A surface that mixes lysines and histidines with nonpolar side chains is an awkward one to bind. Covering a nonpolar patch releases water favorably, but every polar group buried along with it needs a new partner. Here that surface belongs to the zinc resistance-associated protein from Pseudoalteromonas, and the binder is a helical minibinder of 84 residues. Every binding outcome below is computed from predicted structures, and nothing is measured.

Target sequence: MKVTSTLSTLALTGTLLFASLAQAGQGHHDKHFLLTEKAVKKLSLSQDQQDKIAQILEQKKSAMKALKASRAEYKDDFKALMENDYFDEQQAKALIAKSSEAKGEALLAKLKSKHQIRQVLNQEQRDKLQKIAHHKMKKHH

Starting binder sequence: SMPDAIVEYLEDKFAELLKGEPKLQDQQDLEAIVVGIINSIKKVLKDNAGTIDFLLADDLQVFVDELSEVLDEVEDLIELFAHD

The two are predicted to dock like this:
Amino acid sequence: MKVTSTLSTLALTGTLLFASLAQAGQGHHDKHFLLTEKAVKKLSLSQDQQDKIAQILEQKKSAMKALKASRAEYKDDFKALMENDYFDEQQAKALIAKSSEAKGEALLAKLKSKHQIRQVLNQEQRDKLQKIAHHKMKKHH
Amino acid sequence: SMPDAIVEYLEDKFAELLKGEPKLQDQQDLEAIVVGIINSIKKVLKDNAGTIDFLLADDLQVFVDELSEVLDEVEDLIELFAHD
Repeated sequence: MKVTSTLSTLALTGTLLFASLAQAGQGHHDKHFLLTEKAVKKLSLSQDQQDKIAQILEQKKSAMKALKASRAEYKDDFKALMENDYFDEQQAKALIAKSSEAKGEALLAKLKSKHQIRQVLNQEQRDKLQKIAHHKMKKHH
Repeated sequence: SMPDAIVEYLEDKFAELLKGEPKLQDQQDLEAIVVGIINSIKKVLKDNAGTIDFLLADDLQVFVDELSEVLDEVEDLIELFAHD
């Protein structure tokens, strides 16, 4: 029941979301808050800083796309493992390791992107973002 | 898939808020939706840990991770506007 209820909630939400998807623009790189007009003005980001941040985000997007494709492949391999009449423990261990490595690489790509963006910013800009990070830590404690 | 479509919708709503003149209430409404979905999925995973299909559980965990990233971006937006 609870799994069915959660899936029903996702299905209902997805139906409402589908009706709204036609309004989305093609500005995928515009989704990051640092490259919005308001953030650029509030942080006083130079054009050079904006270009560097956009390049870093594109590198992250490419890395995450590759990792998402790898995830699809190992999911098929897990299905094949479970459909076998005998349990292949060596294959199971290899698939678990592959899955764990892919999840670690995804986290690494996210951390690398955040660190690279930080290196583009000057100290005053970093201080503004440090206030944001400090506030987020208080909310999650 | 349906989870991917939900994440894309939330990212597009976030991008729409960033392009306009977002009100604090609109940002808080988006945050509450994302938090609610995350909490519902976490409860399903916890309550069914011994019985849920492994591939379904993995898909739900990936969805939680993607929603958590959206939540972080929404919270960054709220903090930026709240201080200036």

Each design is made from the parent, meaning the best design so far, and is compared with it.

Following Asp4Phe, in the binder's first helix, predicted binding to the target is reduced. A small acid gives way to an aromatic ring, but neither version can be placed reliably on the target, so contacts offer no explanation. The starting design remains the parent.

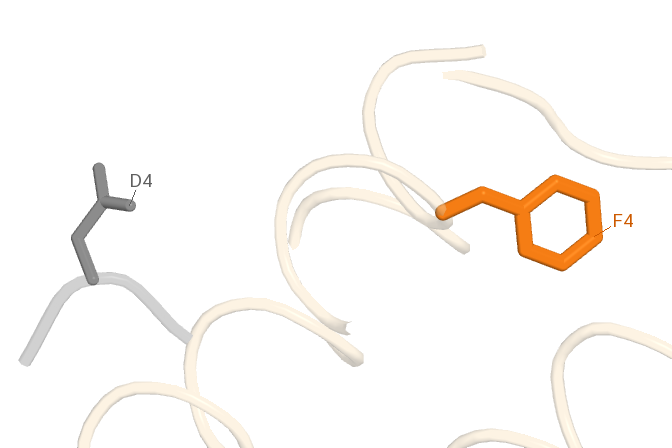
Asp4Phe, with the old binder laid onto the new pose, the old side chain gray and the new one orange; target residues, blue in close-ups, are here too distant to be drawn. These views use one predicted model apiece and draw its polar contacts as dashes; the text follows the consensus of the predictions, so the two can differ.

Once Asp4Glu is introduced, the modelled interaction weakens. The edit keeps the charge and adds one methylene. With the pose still uncertain, the cost cannot be traced to any contact, and Asp4 stays.

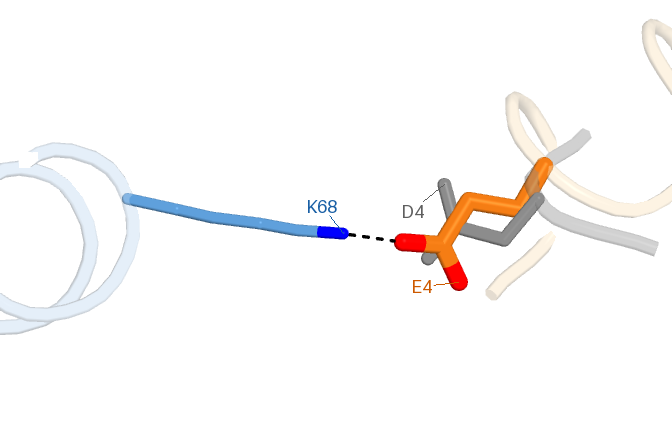
Asp4Glu, shown with the target's Lys68.

Asp58Pro + Asp72Ser, both in helix 3, is worth a look, because it impairs predicted binding. The pair removes two negative charges and adds a proline, which lacks the backbone NH that helical hydrogen bonding uses. Either could matter, but there is no dependable pose to consult, and both edits are dropped.

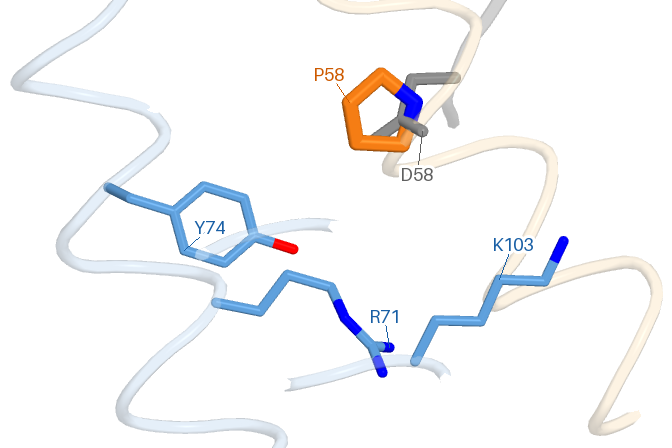
Asp58Pro, with the target's Arg71, Tyr74 and Lys103.

Following Ile6Val + Asp59Tyr, computed binding is reduced. One edit trims a nonpolar side chain in helix 1, and the other trades an acid in helix 3 for a ring. The binder's placement is again unresolved, so the cause stays open and the parent is unchanged.

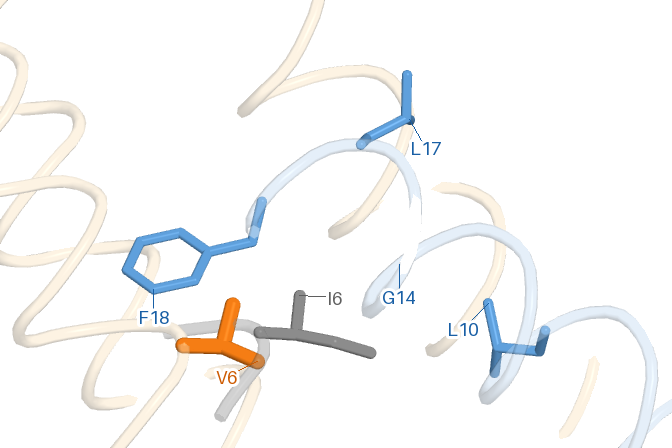
Ile6Val, with the target's Leu10, Gly14, Leu17 and Phe18.

Once Leu18Ser is introduced, the predicted interaction strengthens greatly. The binder now takes a well-defined pose, in which Ser18, late in helix 1, rests against the target's Thr36. A small hydroxyl-bearing side chain plausibly fits beside this threonine where a bulky leucine would not, although the leucine version offers no reliable contacts for comparison. This design becomes the parent.

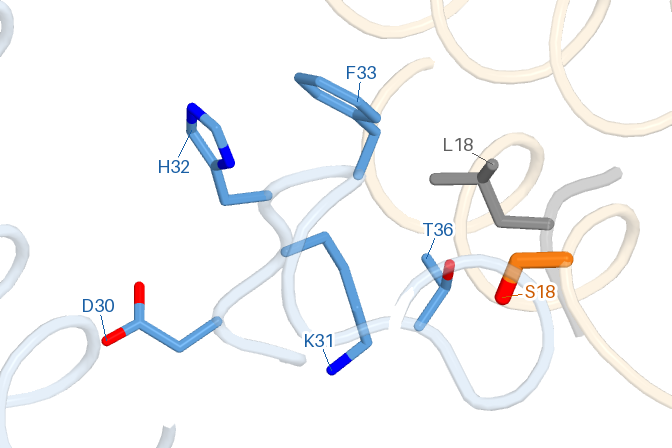
Leu18Ser, with the target's Asp30, Lys31, His32, Phe33 and Thr36.

Glu73Asn, in helix 3, deserves attention because it improves predicted binding. The glutamate lies against the target's His32 and hydrogen-bonds to it and to the backbone of Phe33. Asparagine still touches His32, but its hydrogen bonds go to the target's backbone at both Lys31 and Phe33. An amide can donate as well as accept, which probably suits an exposed stretch of main chain. Elsewhere, binder Pro22 and Leu77 gain contact with target Lys38, and binder Glu79 with target Lys136. Asn73 is carried forward.

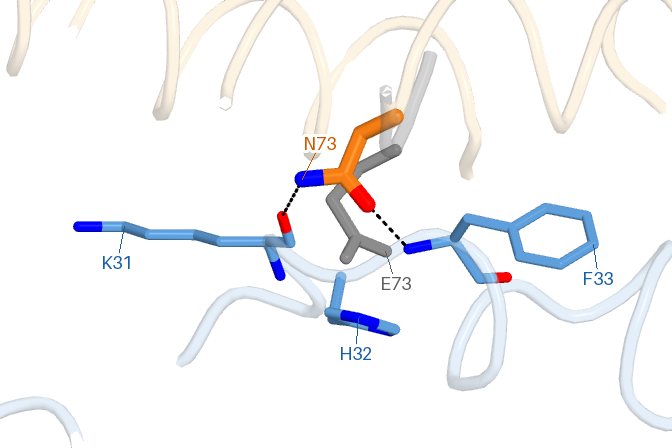
Glu73Asn, with the target's Lys31, His32 and Phe33.

Following Asp4Arg, predicted binding is sharply reduced. In the parent, Asp4 forms a salt bridge with the target's Lys68, whereas arginine puts a positive charge beside that lysine. Binder Ala15 and Pro22 also lose their contacts with target His29 and Lys38, respectively. Repulsion is a likely contributor, but glutamate also fared worse here on the earlier parent, so aspartate's short reach may matter along with its charge. Asp4 is retained.

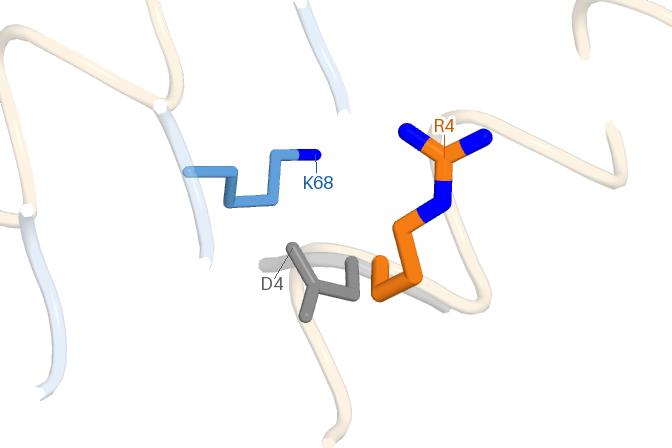
Asp4Arg, shown with the target's Lys68.

Once Asp59Glu is introduced, the computed interaction weakens. Aspartate pairs with both Arg71 and Lys75 of the target, while glutamate keeps only Lys75. Hydrogen bonds from the backbone of binder Asp58 to target Arg71, and from binder Glu79 to target His135, disappear too. The extra methylene seems to carry the carboxylate away from the spot where it can serve two partners. The parent keeps Asp59.

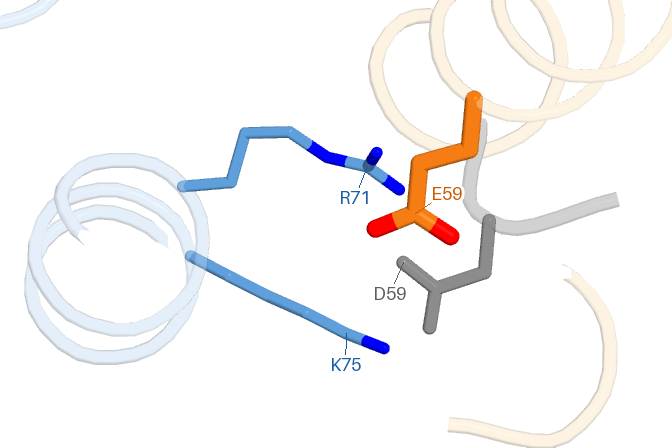
Asp59Glu, with the target's Arg71 and Lys75.

Gly20Lys + Asp76Ser is worth a look, because it hardly moves predicted binding. In the loop after helix 1, Gly20 makes a backbone hydrogen bond to the target's Glu37; lysine finds no lasting partner, and nearby Pro22 leaves target Lys38. In helix 3, position 76 stays against target Phe33 while its salt bridge to Lys136 becomes a hydrogen bond. These losses may be cheap or may be offset in ways the contacts do not show. Neither edit is adopted from this design.

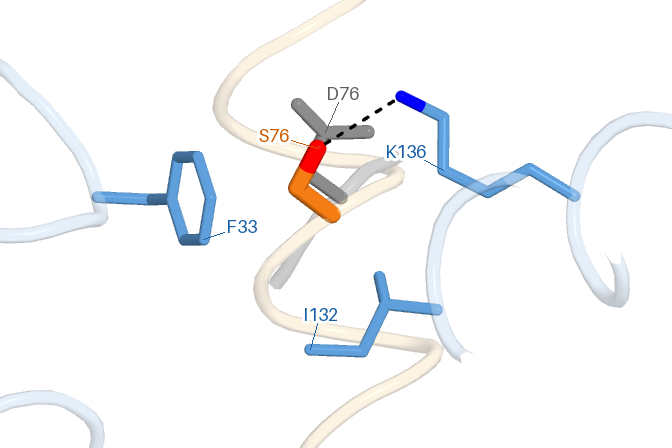
Asp76Ser, with the target's Phe33, Ile132 and Lys136.

Following Glu66His + Asp76Asn, modelled binding falls steeply. Two salt bridges from helix 3 go at once: His66 finds nothing to replace the glutamate's link to target Lys68, and Asn76, still against Phe33, holds Lys136 only by a hydrogen bond. Contacts also reshuffle elsewhere, with binder Asn73 no longer resting on target His32. Since the previous design tolerates a neutral residue at 76, suspicion falls on position 66, but the pair does not isolate it. Both edits are discarded.

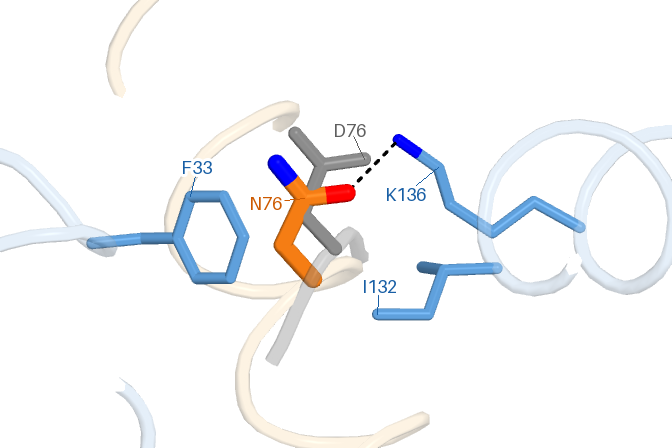
Asp76Asn, with the target's Phe33, Ile132 and Lys136.

Once Phe14Glu is introduced in helix 1, the predicted interaction weakens. The phenyl ring nestles among the target's Lys31, His32, Phe33 and Thr36, whereas glutamate only grazes Lys31. The binder shifts, gaining a contact with target Lys110 but losing those with His29 and Lys38. Even next to a lysine, this position appears to need broad nonpolar surface more than negative charge. Phe14 stays.

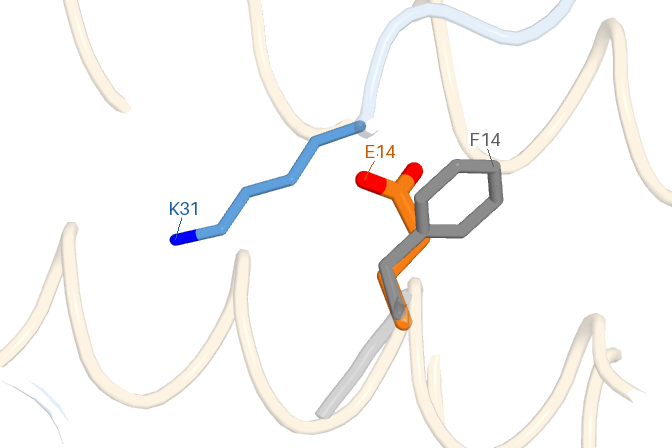
Phe14Glu and the target's Lys31, with the old binder laid onto the new pose.

Asp76Ser + Glu79Tyr merits a look, because it improves computed binding. Ser76 again touches target Phe33 and hydrogen-bonds to Lys136. One helical turn along, Glu79 lies against the target's Ile132, His135 and Lys136, while tyrosine covers Lys131, Ile132 and His135 and gives up the hydrogen bond to the histidine. A ring may suit this partly nonpolar ledge better than a carboxylate does, though neither edit is tested alone. The pose also shifts: binder Glu31 gains a salt bridge to target Lys139, binder Leu77 moves from target Lys38 to Thr36, and binder Ala15 and Pro22 lose contacts. Both edits pass into the parent.

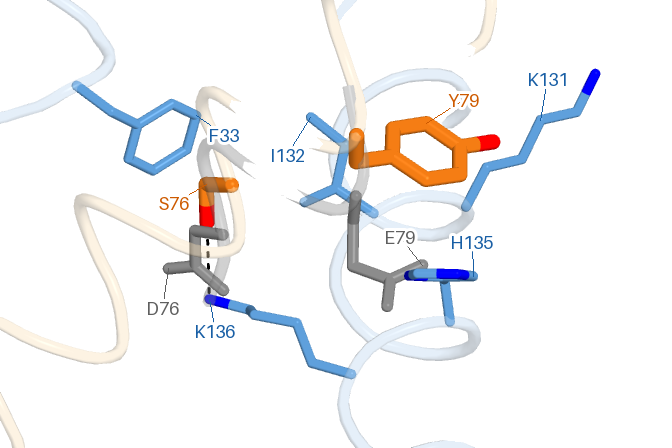
Asp76Ser + Glu79Tyr, with the target's Phe33, Lys131, Ile132, His135 and Lys136.

Following Leu77Met, predicted binding is essentially unaltered. Leucine touches the target's Thr36, and the more flexible methionine reaches Phe33 and Lys38 as well. Binder Lys19 gains a salt bridge to target Asp30, but binder Leu80 loses target Ile132, so gains and losses may cancel. Leu77 is kept.

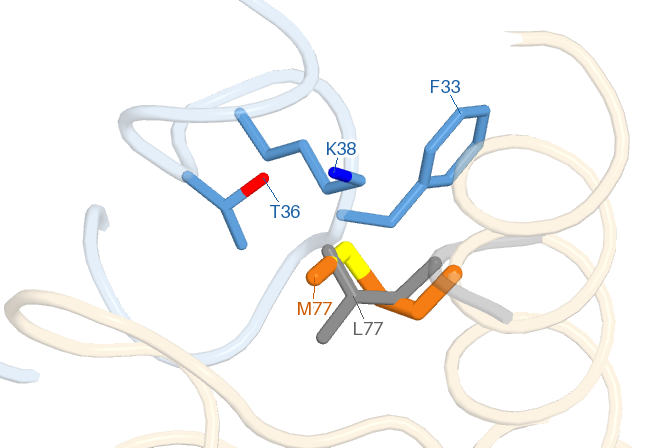
Leu77Met, with the target's Phe33, Thr36 and Lys38.

Once Glu11Gln + Phe81Ile is introduced, the modelled interaction strengthens. Position 11, in helix 1, leans on the target's Lys31 whether acid or amide. Near the end of helix 3, Phe81 sits against target Lys38, which isoleucine only brushes. That lysine now forms a salt bridge with binder Glu21 and meets Pro22 and Leu77, the latter leaving target Thr36. The smaller side chain may make room for this arrangement, or the neutral amide may be cheaper to bury; the two effects cannot be separated. This design becomes the parent.

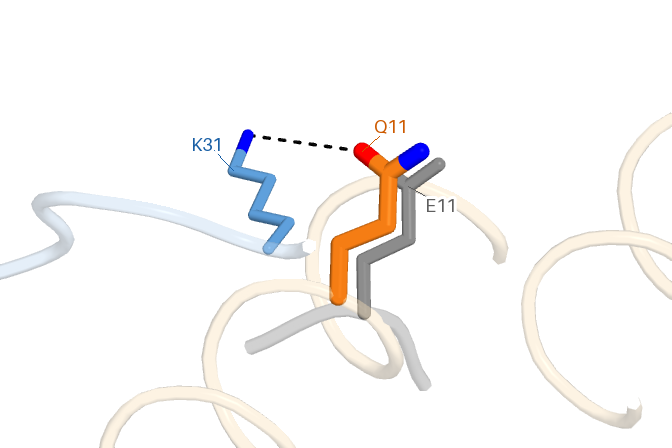
Glu11Gln, shown with the target's Lys31.

Glu66Asp is worth a look, because it leaves predicted binding about where it is. Both acids form the salt bridge to the target's Lys68, which suggests that the flexible lysine can accommodate either length at this position. The parent keeps Glu66.

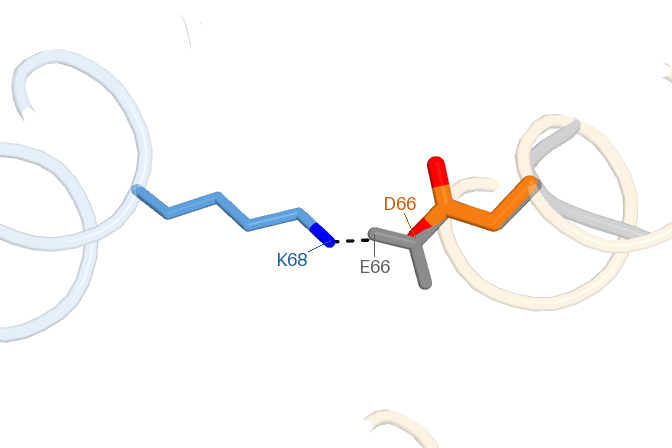
Glu66Asp, shown with the target's Lys68.

Following Tyr9Met + Gly20Asn, computed binding is much the same. In helix 1, Tyr9 lies on the target's Leu17 and Leu21, while methionine meets Phe18 instead, apparently trading one nonpolar contact for another. Asn20 preserves the backbone hydrogen bond to target Glu37. Neither edit is carried forward.

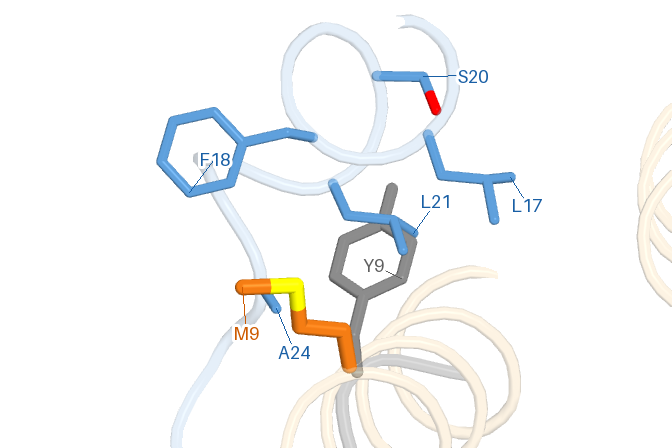
Tyr9Met, with the target's Leu17, Phe18, Ser20, Leu21 and Ala24.

The best design overall is therefore Glu11Gln + Leu18Ser + Glu73Asn + Asp76Ser + Glu79Tyr + Phe81Ile. It has a confidently modelled interface and is predicted to bind far better than the starting design.

Its sequence: SMPDAIVEYLQDKFAELSKGEPKLQDQQDLEAIVVGIINSIKKVLKDNAGTIDFLLADDLQVFVDELSEVLDNVESLIYLIAHD

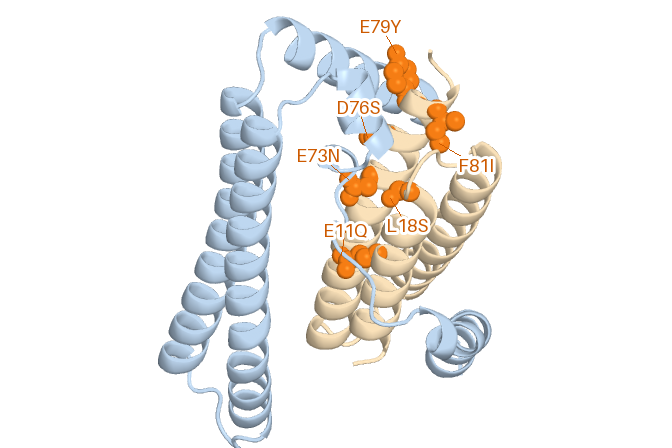
The whole final complex, with the target pale blue, the binder pale orange and the side chains that differ from the start as orange spheres.

The predictions favor a binder that fits closely around the target's stretch from Lys31 to Lys38. That means a large nonpolar side chain such as phenylalanine at binder position 14, a small polar one at 18, and an amide at 73 to pair with the target's backbone. Ser76 with Tyr79, facing the target's Phe33 and its helix from Lys131 to Lys136, is favored as a pair, as is Gln11 with Ile81. Binder positions 9 and 77 appear to accept more than one largely nonpolar side chain.

Around this center, the models favor acids opposite the target's basic residues: binder Asp4 and either acid at 66 for Lys68, and binder Asp59 for Arg71 and Lys75. They argue against a positive charge or a ring at 4, a longer acid at 4 or 59, an acid in place of the ring at 14, leucine at 18, and removing the acids at 66 and 76 together.